A nanobody for the edge and face of an LptE sheet

An aspartate sits on one strand of the target, an LptE family protein from a Chitinophagaceae bacterium, offering its negative charge beside a patch of valine and leucine. In the starting nanobody, a threonine, an arginine and a tyrosine all converged on it. Every structure and outcome here was computed, not measured by experiment.

The target sequence: MANTGCGVYRFADISIPDSIKTVKINYFENRAPYINPQLSPRLTDAVRQKIVQQTKLTQTNNDNADWVLDATITNYSVSTAGVSQGQAAQNRLTVTVHIVRLDQKGNKTVEYDISRNFDFPASQSITEAETAKFPEMIKGLTDDIFNRIFSDW

The starting nanobody: QVQLVETGGGLVQPGGSLRLSCAASGFDIGAYLMGWARQVPGKGLEWVSYITLADRTYYQSSVKGRFTISRDNAKSTVYLQMNSLKPEDTAVYYCARGGSSRGPREILLGMAYWGQGTQVTVSS

In silico complex, binder last:
Amino acid sequence: MANTGCGVYRFADISIPDSIKTVKINYFENRAPYINPQLSPRLTDAVRQKIVQQTKLTQTNNDNADWVLDATITNYSVSTAGVSQGQAAQNRLTVTVHIVRLDQKGNKTVEYDISRNFDFPASQSITEAETAKFPEMIKGLTDDIFNRIFSDW
Amino acid sequence: QVQLVETGGGLVQPGGSLRLSCAASGFDIGAYLMGWARQVPGKGLEWVSYITLADRTYYQSSVKGRFTISRDNAKSTVYLQMNSLKPEDTAVYYCARGGSSRGPREILLGMAYWGQGTQVTVSS
């Protein structure tokens, strides 16, 4: 079995310039009108942990960090996704995160919108659906965010 | 149509203050990354300050502590308060709005839309 180097190369095309050593990851602020109060803290923690586990960047609270990640949850809403026999059959939870990556060494910014939909039966309450979908939501958003930030070429 | 119009530039003595205004139309300024950049004659653009959707502010090290970015969403206006001005702050100052995607505009400090600029001159 090949060591971890082969596996990492095949799973992610991570591209961090050699000059970038530090990153500040700000708390993921919620600006959506309706909120699951666990989303901001859990998503922030998950993204920070994934960066620690899968990059050589040093996380810092210093405003002079080489990269700064500033994230905002901009949408958390439910809509009708499907109708059967004149009634809603599926509902859809949409979660959108807007991310700014400030590159203080490169004198530029890069922006990303990351959105995921989570469909659930219309017979299920939003509270039940949130509980059932939350682990998938955190993992999916975390993976999407990580891949978008670190595949910028 | 997105439009950004800067005002408030002028001639000021070292140590003086100016407040730049950026009147925005065609979009909700609270939903976008907004910022200021400047161009010293004969040099490239450099970022000065950003304000994010989370209302966090960021400043180039040479202006931190002297400049303050803010916005008033009800008036659709972004401001740059410039205090303790120095001759090296002399430049054309541009208001800019971010975009939601990587594209050719990423090369220009990552901003999608730009105003026409306002001149700030700091001299004795």
């Amino acid at each position: 079995m090949a060591n971890t180097g082969c596996g990492v190369y095949r799973f992610a095309d991570i591209s961090i310039p050699d000059s970038i050593k530090t990153v500040k990851i700000n708390y993921f602020e919620n600006r959506a009108p309706y909120i699951n109060p666990q989303l901001s803290p859990r998503l922030t923690d998950a993204v920070r942990q994934k960066i620690v586990q899968q990059t050589k960047l040093t996380q810092t609270n210093n405003d002079n960090a080489d990269w700064v990640l500033d994230a905002t949850i901009t949408n958390y809403s439910v809509s009708t996704a499907g109708v059967s026999q004149g009634q809603a059959a599926q509902n859809r939870l949409t979660v959108t995160v807007h991310i700014v990556r400030l590159d203080q060494k490169g004198n530029k910014t890069v922006e990303y919108d990351i959105s995921r939909n989570f469909d659930f039966p219309a017979s299920q309450s939003i509270t039940e659906a949130e509980t059932a979908k939350f682990p998938e939501m955190i993992k999916g958003l975390t993976d999407d965010i990580f891949n978008r930030i670190f595949s910028d070429w | 149509q997105v439009q950004l119009v800067e005002t408030g530039g002028g001639l000021v003595q070292p140590g003086g203050s100016l407040r730049l205004s950026c009147a925005a139309s065609g979009f909700d300024i609270g939903a976008y990354l907004m910022g200021w950049a400047r161009q010293v004659p004969g040099k490239g653009l450099e970022w000065v300050s950003y304000i994010t959707l989370a209302d966090r502010t960021y400043y180039q090290s040479s202006v931190k502590g002297r400049f303050t970015i803010s916005r008033d969403n009800a008036k659709s206006t972004v401001y740059l308060q410039m205090n303790s001005l120095k001759p090296e702050d002399t430049a054309v100052y541009y208001c800019a709005r971010g975009g939601s995607s990587r594209g050719p505009r990423e090369i220009l400090l990552g901003m999608a839309y730009w105003g026409q600029g306002t001149q700030v001159t700091v001299s004795s």

Residues are numbered sequentially along each chain, not by an antibody scheme. The aspartate was target Asp70, and its partners were Thr52, Arg56 and Tyr58 of the binder's CDR2 loop. CDR1 and CDR3 met the target around Glu111. Each trial made one or more swaps in the parent sequence, meaning the best nanobody so far.

Trial 1, Glu106→Tyr in CDR3, scored about level with the parent sequence and was not kept. The glutamate had only brushed target Lys108 and Val110, and the tyrosine found no lasting partner. Binder Leu33 picked up a contact with target Thr109, to no evident benefit.

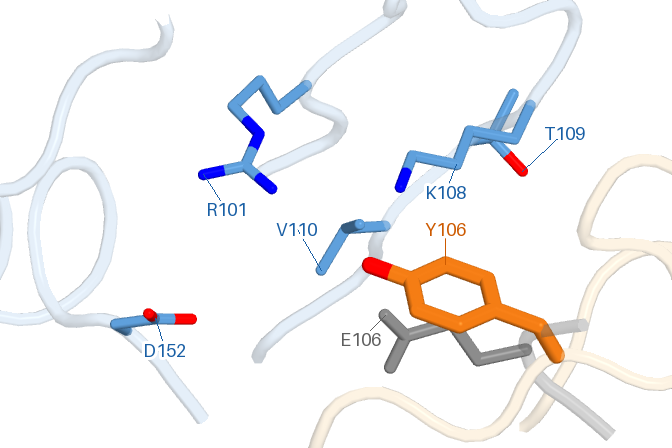
Glu106→Tyr, with the old side chain in gray, the new one in orange, and target residues including Lys108 and Val110 in blue. Only one of the repeated predictions is pictured each time, with dashes for its possible hydrogen bonds; the text counts only contacts that most of the models share.

Trial 2 combined Asp55→Arg in CDR2 with Arg102→Glu and Leu109→Trp in CDR3, and was predicted to weaken binding. Asp55 had formed a salt bridge with target Arg31, Leu109 had rested on target Asn107, and Arg102 had no regular partner. The variant could not be placed reliably. Setting one arginine against another was a plausible cause, though the bulky tryptophan may also have mattered.

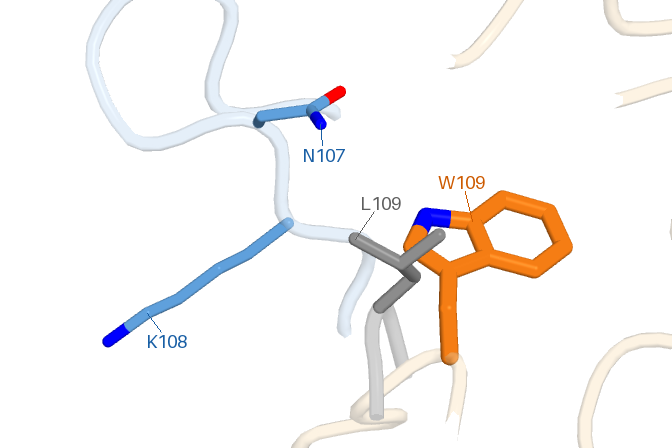
Leu109→Trp beside target Asn107 and Lys108.

Trial 3, Tyr58→Asp in CDR2, scored far below the parent sequence. The tyrosine had hydrogen bonded to target Asn26 and Asp70 while lying against Val68, Asp70 and Leu102. With aspartate there, no convincing complex emerged. This lone swap probably cost twice, removing a ring that covered hydrophobic surface and bringing a negative charge toward Asp70.

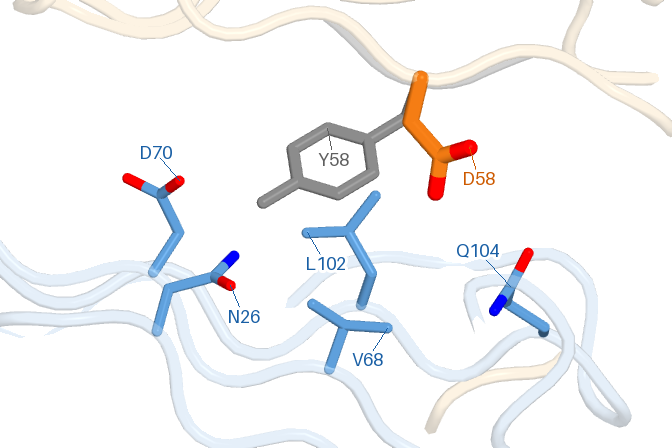
Tyr58→Asp laid onto the earlier design's pose, with target Asn26, Val68, Asp70 and Leu102.

Trial 4, Arg102→Ser in CDR3, was predicted to strengthen binding and became the parent sequence. The arginine had held no stable contact, and the serine only grazed Arg148 on a target helix. Removing a positive charge near that residue may have eased repulsion, but so faint a contact explained little.

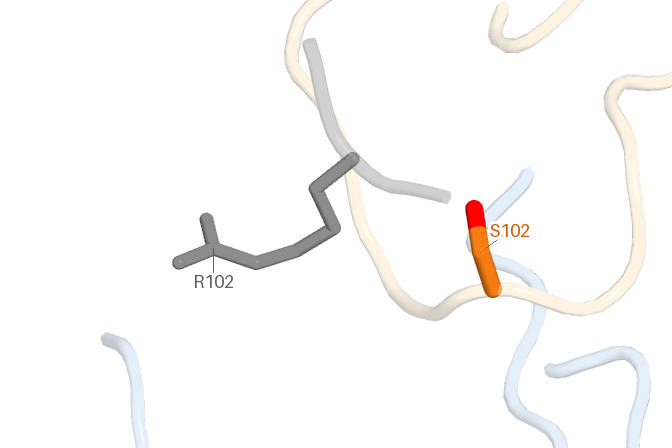
Arg102→Ser, with the old binder laid onto the new pose and no target residue close enough to draw.

Trial 5 made the CDR3 swaps Gly98→Tyr, Pro104→Lys and Leu109→Thr, and came out behind in the prediction. Tyr98 skimmed target Glu111 just as glycine had. Lys104 kept the proline's contact with target Tyr112, added Val110 and hydrogen bonded to the backbone of Arg148 and Ser151, but it also sat near the like charge of target Arg101. Thr109 let go of target Asn107, and binder Lys64 lost a salt bridge to target Asp63. These costs apparently outweighed the new bonds.

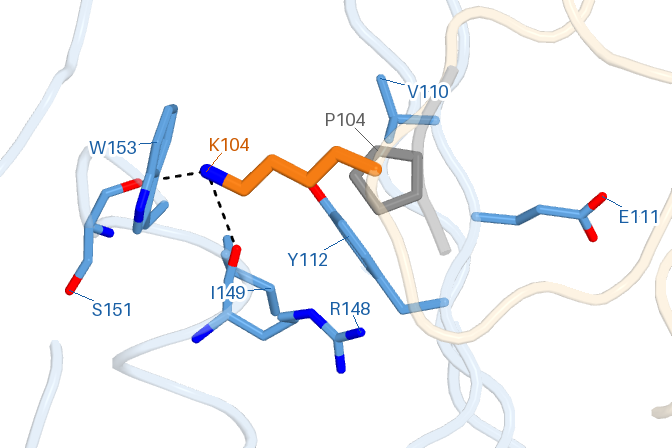
Pro104→Lys among target Val110, Tyr112, Arg148 and Ser151.

Trial 6 joined Leu33→Asn in CDR1 with Gly98→Asn and Ser101→Thr in CDR3, and was predicted to be very harmful. Leu33 had nestled against target Val100 and Glu111, whereas the other two only skirted the stretch from Glu111 to Asp113. The variant had no dependable placement. Putting a polar amide against the valine was a likely problem, though it was not tested alone.

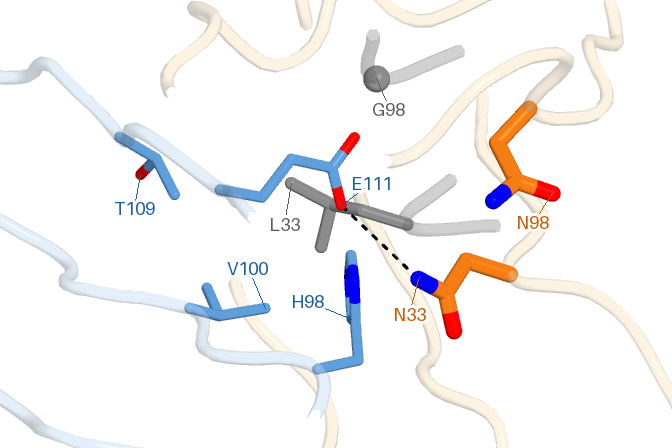
Leu33→Asn and Gly98→Asn with target His98, Val100, Thr109 and Glu111.

In trial 7, Leu33→Tyr, Arg56→Met and Ser102→Ile, one in each CDR, scored far below the parent sequence. Arg56 had paired its charge with target Asp70, leaned on Asn26 and bonded to the backbone of Tyr27. Methionine could not replace those polar links, and tyrosine may have been too large for the leucine's place on target Val100. The new arrangement was too uncertain to check either idea.

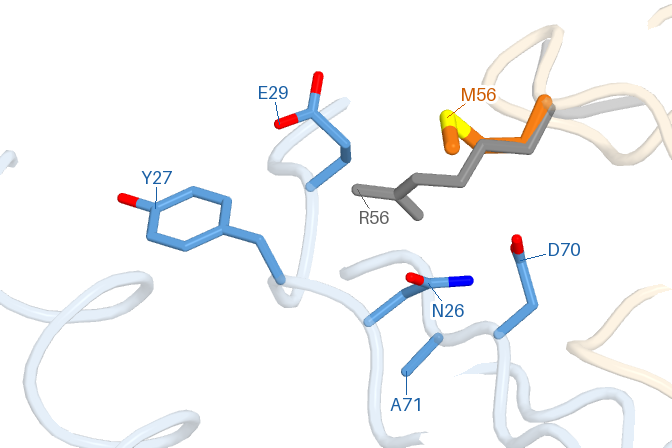
Arg56→Met laid onto the earlier design's pose, near target Asn26, Tyr27, Glu29 and Asp70.

Trial 8 paired Thr52→Tyr with Arg56→Asn in CDR2 and was predicted to weaken binding greatly. Both original residues had engaged target Asp70, the threonine by a hydrogen bond and the arginine by a salt bridge. No clear binding position was found afterward. A large ring may not have fitted where the small threonine had sat.

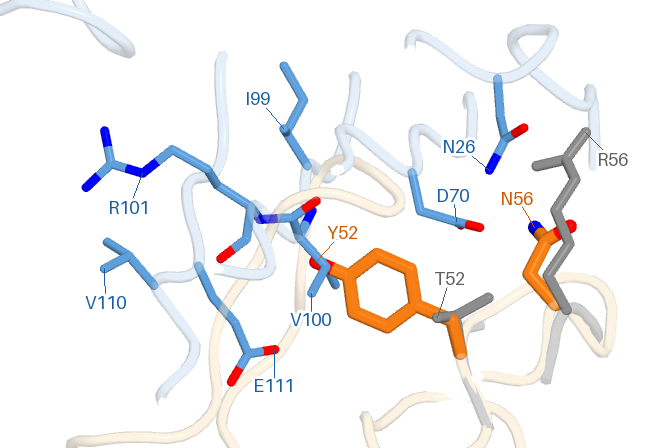
Thr52→Tyr and Arg56→Asn laid onto the earlier design's pose, with target residues including Asn26, Asp70 and Val100.

Trial 9, Leu53→Tyr in CDR2 with Glu106→Asp in CDR3, came out far behind in the prediction. Leu53 had lain across target Thr72 and His98, while Glu106 had hardly reached target Lys108. The variant's contacts could not be trusted, but crowding by the tyrosine seemed a likelier cause than shortening a peripheral acid.

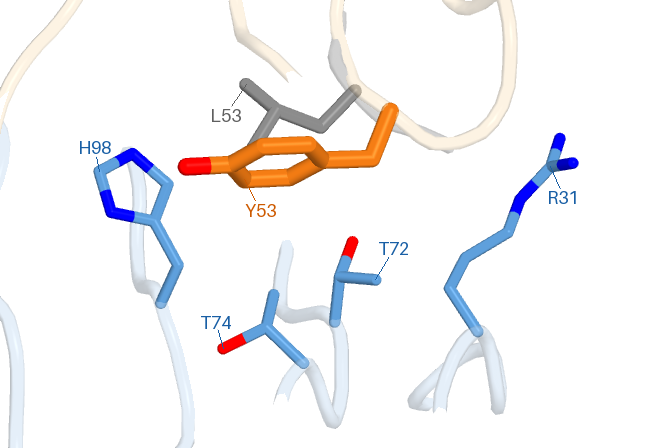
Leu53→Tyr with target Arg31, Thr72, Thr74 and His98.

In trial 10, Ala54→Ile in CDR2 and Gly98→Lys in CDR3 were predicted to be very harmful. Ala54 had sat against target Glu29, its backbone hydrogen bonded to Arg31 and Thr72, and Gly98 had just reached target Glu111. The variant did not settle convincingly on the target. Added bulk at either position could have pushed the loops away.

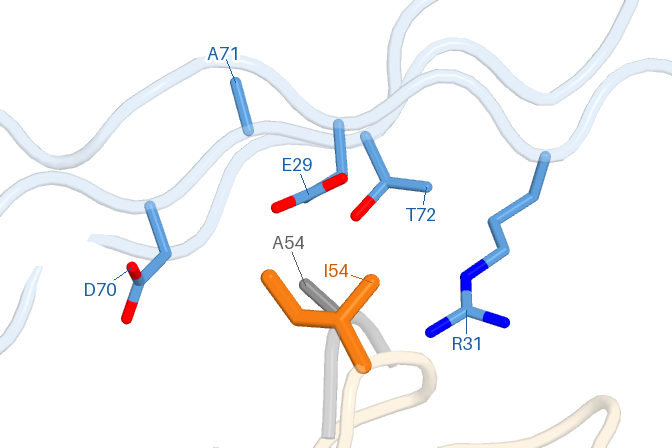
Ala54→Ile with target Glu29, Arg31, Asp70 and Thr72.

In trial 11, Ala54→Ser in CDR2 and Ser100→Gly in CDR3 scored above the parent sequence, and both were carried forward. Ser54 kept the alanine's contacts and added a hydrogen bond to target Asp70. Position 100, previously unengaged, now bonded through its backbone to target Glu111. Binder Trp47 also gained contact with target Gln104, and binder Thr52 with target Val100. A small hydroxyl suited these polar surroundings and glycine may have let CDR3 bend closer, so either could have helped.

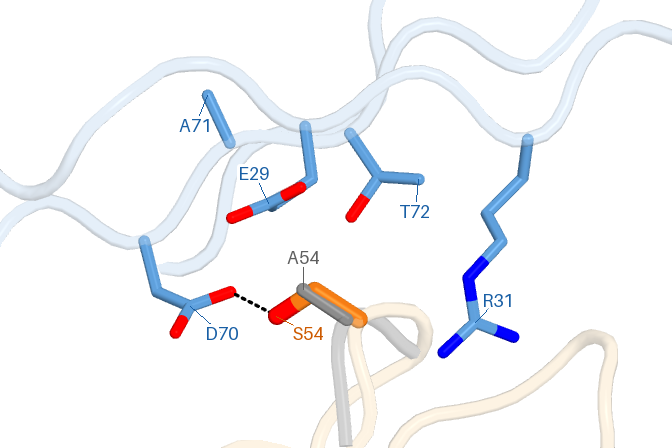
Ala54→Ser with target Glu29, Arg31, Asp70 and Thr72.

Trial 12 combined Arg56→Asn in CDR2 with Arg105→Thr and Ile107→Leu in CDR3, came out ahead in the prediction, and became the parent sequence. Asn56 traded the arginine's wider network, including salt bridges to target Glu29 and Asp70, for a hydrogen bond and close contact with Asp70. The CDR3 positions shed their glancing contacts, among them one between Arg105 and target Arg148. Binder Ser54 moved a hydrogen bond from target Asp70 to Thr72, and binder Thr52 left target Val100.

These contacts did not clearly explain the gain, although less positive charge near Arg148 was again a possibility. Because asparagine was acceptable at position 56 here, Tyr52 became the stronger suspect in trial 8.

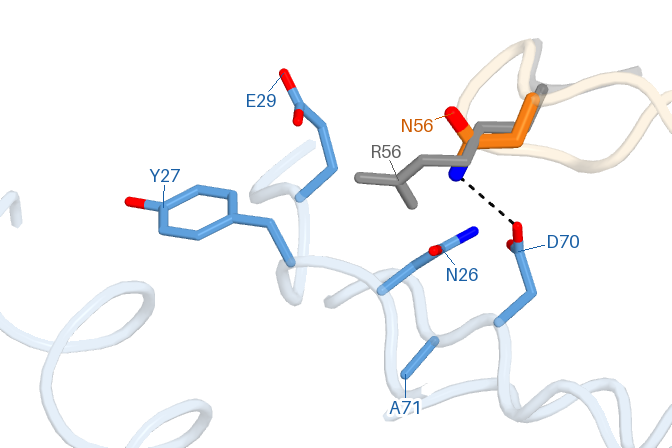
Arg56→Asn with target Asn26, Tyr27, Glu29 and Asp70.

Trial 13, Ala31→Asp in CDR1 with Asp55→Gly in CDR2, was predicted to weaken binding sharply. Glycine gave up the salt bridge to target Arg31, and the new aspartate, at a previously idle position, only brushed that arginine. Binder Ser54 lost hydrogen bonds to target Arg31 and Thr72, and binder Ser101 lost one to target Asp113. New bonds from binder Gly30, Ser54 and Thr105 did not compensate. Together with trial 2, this suggested that the salt bridge mattered.

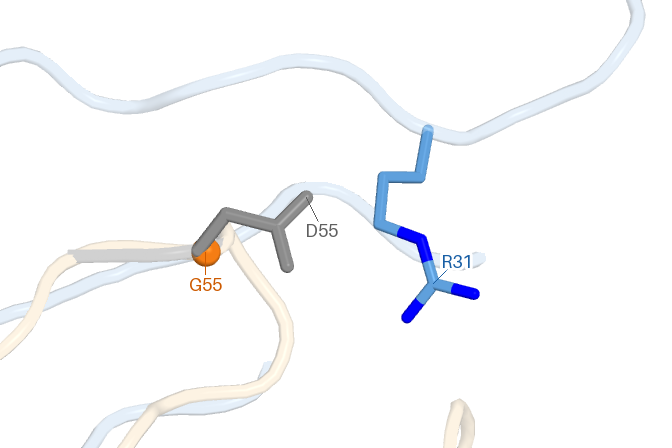
Asp55→Gly beside target Arg31.

In trial 14, the CDR2 reversions Ser54→Ala and Asn56→Arg, together with Leu109→Asp in CDR3, scored far below the parent sequence. Ala54 still touched target Glu29 but lacked the serine's bonds to Arg31, Ala71 and Thr72. Arg56 recovered its links to target Asn26, Tyr27 and Asp70. Asp109 lost the leucine's light contact with target Asn107 and Thr109, and binder Ser101 came away from target Asp113, hinting that the new charge had disturbed CDR3.

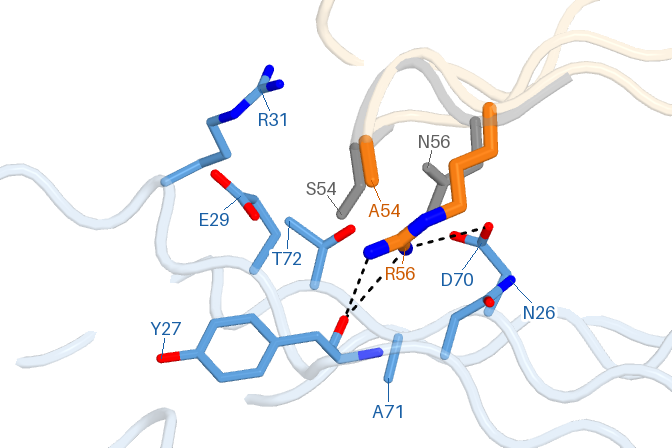
Ser54→Ala and Asn56→Arg with target Asn26, Glu29, Arg31, Asp70 and Thr72.

Trial 15 made the CDR3 swaps Gly99→His and Leu109→Tyr, which were predicted to be very harmful. The backbone of Gly99 had hydrogen bonded to target Glu111, while Leu109 lay at the fringe near target Asn107 and Thr109. No reliable complex was obtained. Histidine may have blocked the close approach that glycine allowed, though the tyrosine could not be ruled out.

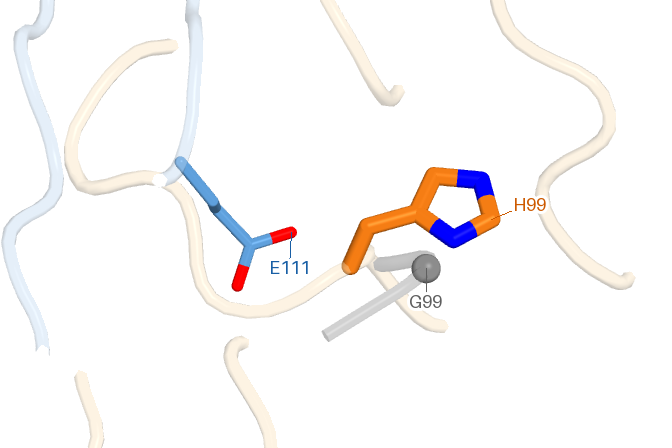
Gly99→His laid onto the earlier design's pose, beside target Glu111.

In trial 16, Ser54→Ala and Asn56→Arg, together with Met111→Phe in CDR3, were predicted to be harmless but no better, so the parent sequence stayed. Ala54 kept its contact with target Glu29 and a backbone bond to Thr72, and Arg56 bridged target Glu29 and Asp70. Binder position 111 had no persistent contact with either side chain. Since the same reversions were tolerated here, Asp109 was the likely source of harm in trial 14.

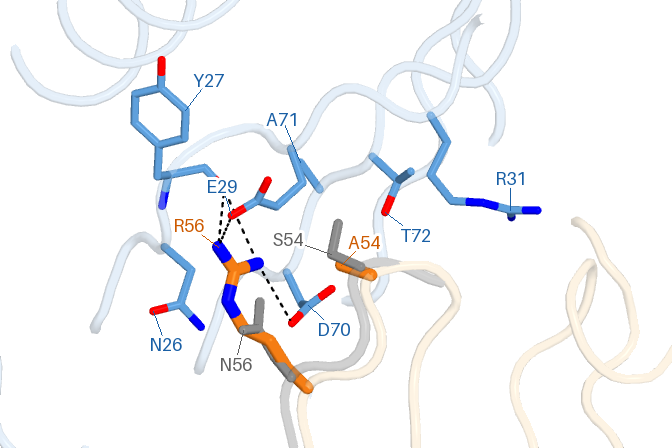
Ser54→Ala and Asn56→Arg with target Tyr27, Glu29, Arg31, Asp70 and Thr72.

The best design overall came from trial 12: QVQLVETGGGLVQPGGSLRLSCAASGFDIGAYLMGWARQVPGKGLEWVSYITLSDNTYYQSSVKGRFTISRDNAKSTVYLQMNSLKPEDTAVYYCARGGGSSGPTELLLGMAYWGQGTQVTVSS

It carried Ala54→Ser, Arg56→Asn, Ser100→Gly, Arg102→Ser, Arg105→Thr and Ile107→Leu. It scored far above the starting nanobody, and its interface was predicted with moderate confidence.

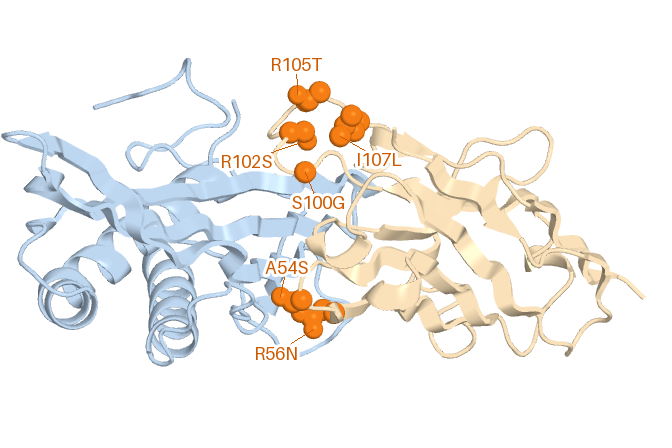
The whole final complex, with the target in pale blue, the binder in pale orange, and side chains that differ from the start as orange spheres.

The predictions favored a binder that surrounded target Asp70 with hydrogen bond donors from CDR2: a compact Thr52, asparagine or arginine at 56, and Tyr58, whose ring also covered target Val68 and Leu102. They favored a small residue at 54, an aspartate at 55 facing target Arg31, and leucines at 33 and 53 against the target's strands. In CDR3, the preferred design used glycine at 99 to approach target Glu111 and serine at 101 to reach target Asp113, with glycine between them, small neutral residues at 102 and 105, and leucine retained at 109.

The clearest thing to avoid was an aspartate in place of Tyr58. With less certainty, because those swaps came in groups, the predictions also disfavored added bulk at binder positions 52 to 54, 98 and 99, replacing Leu33 or Asp55, and an acid at 109.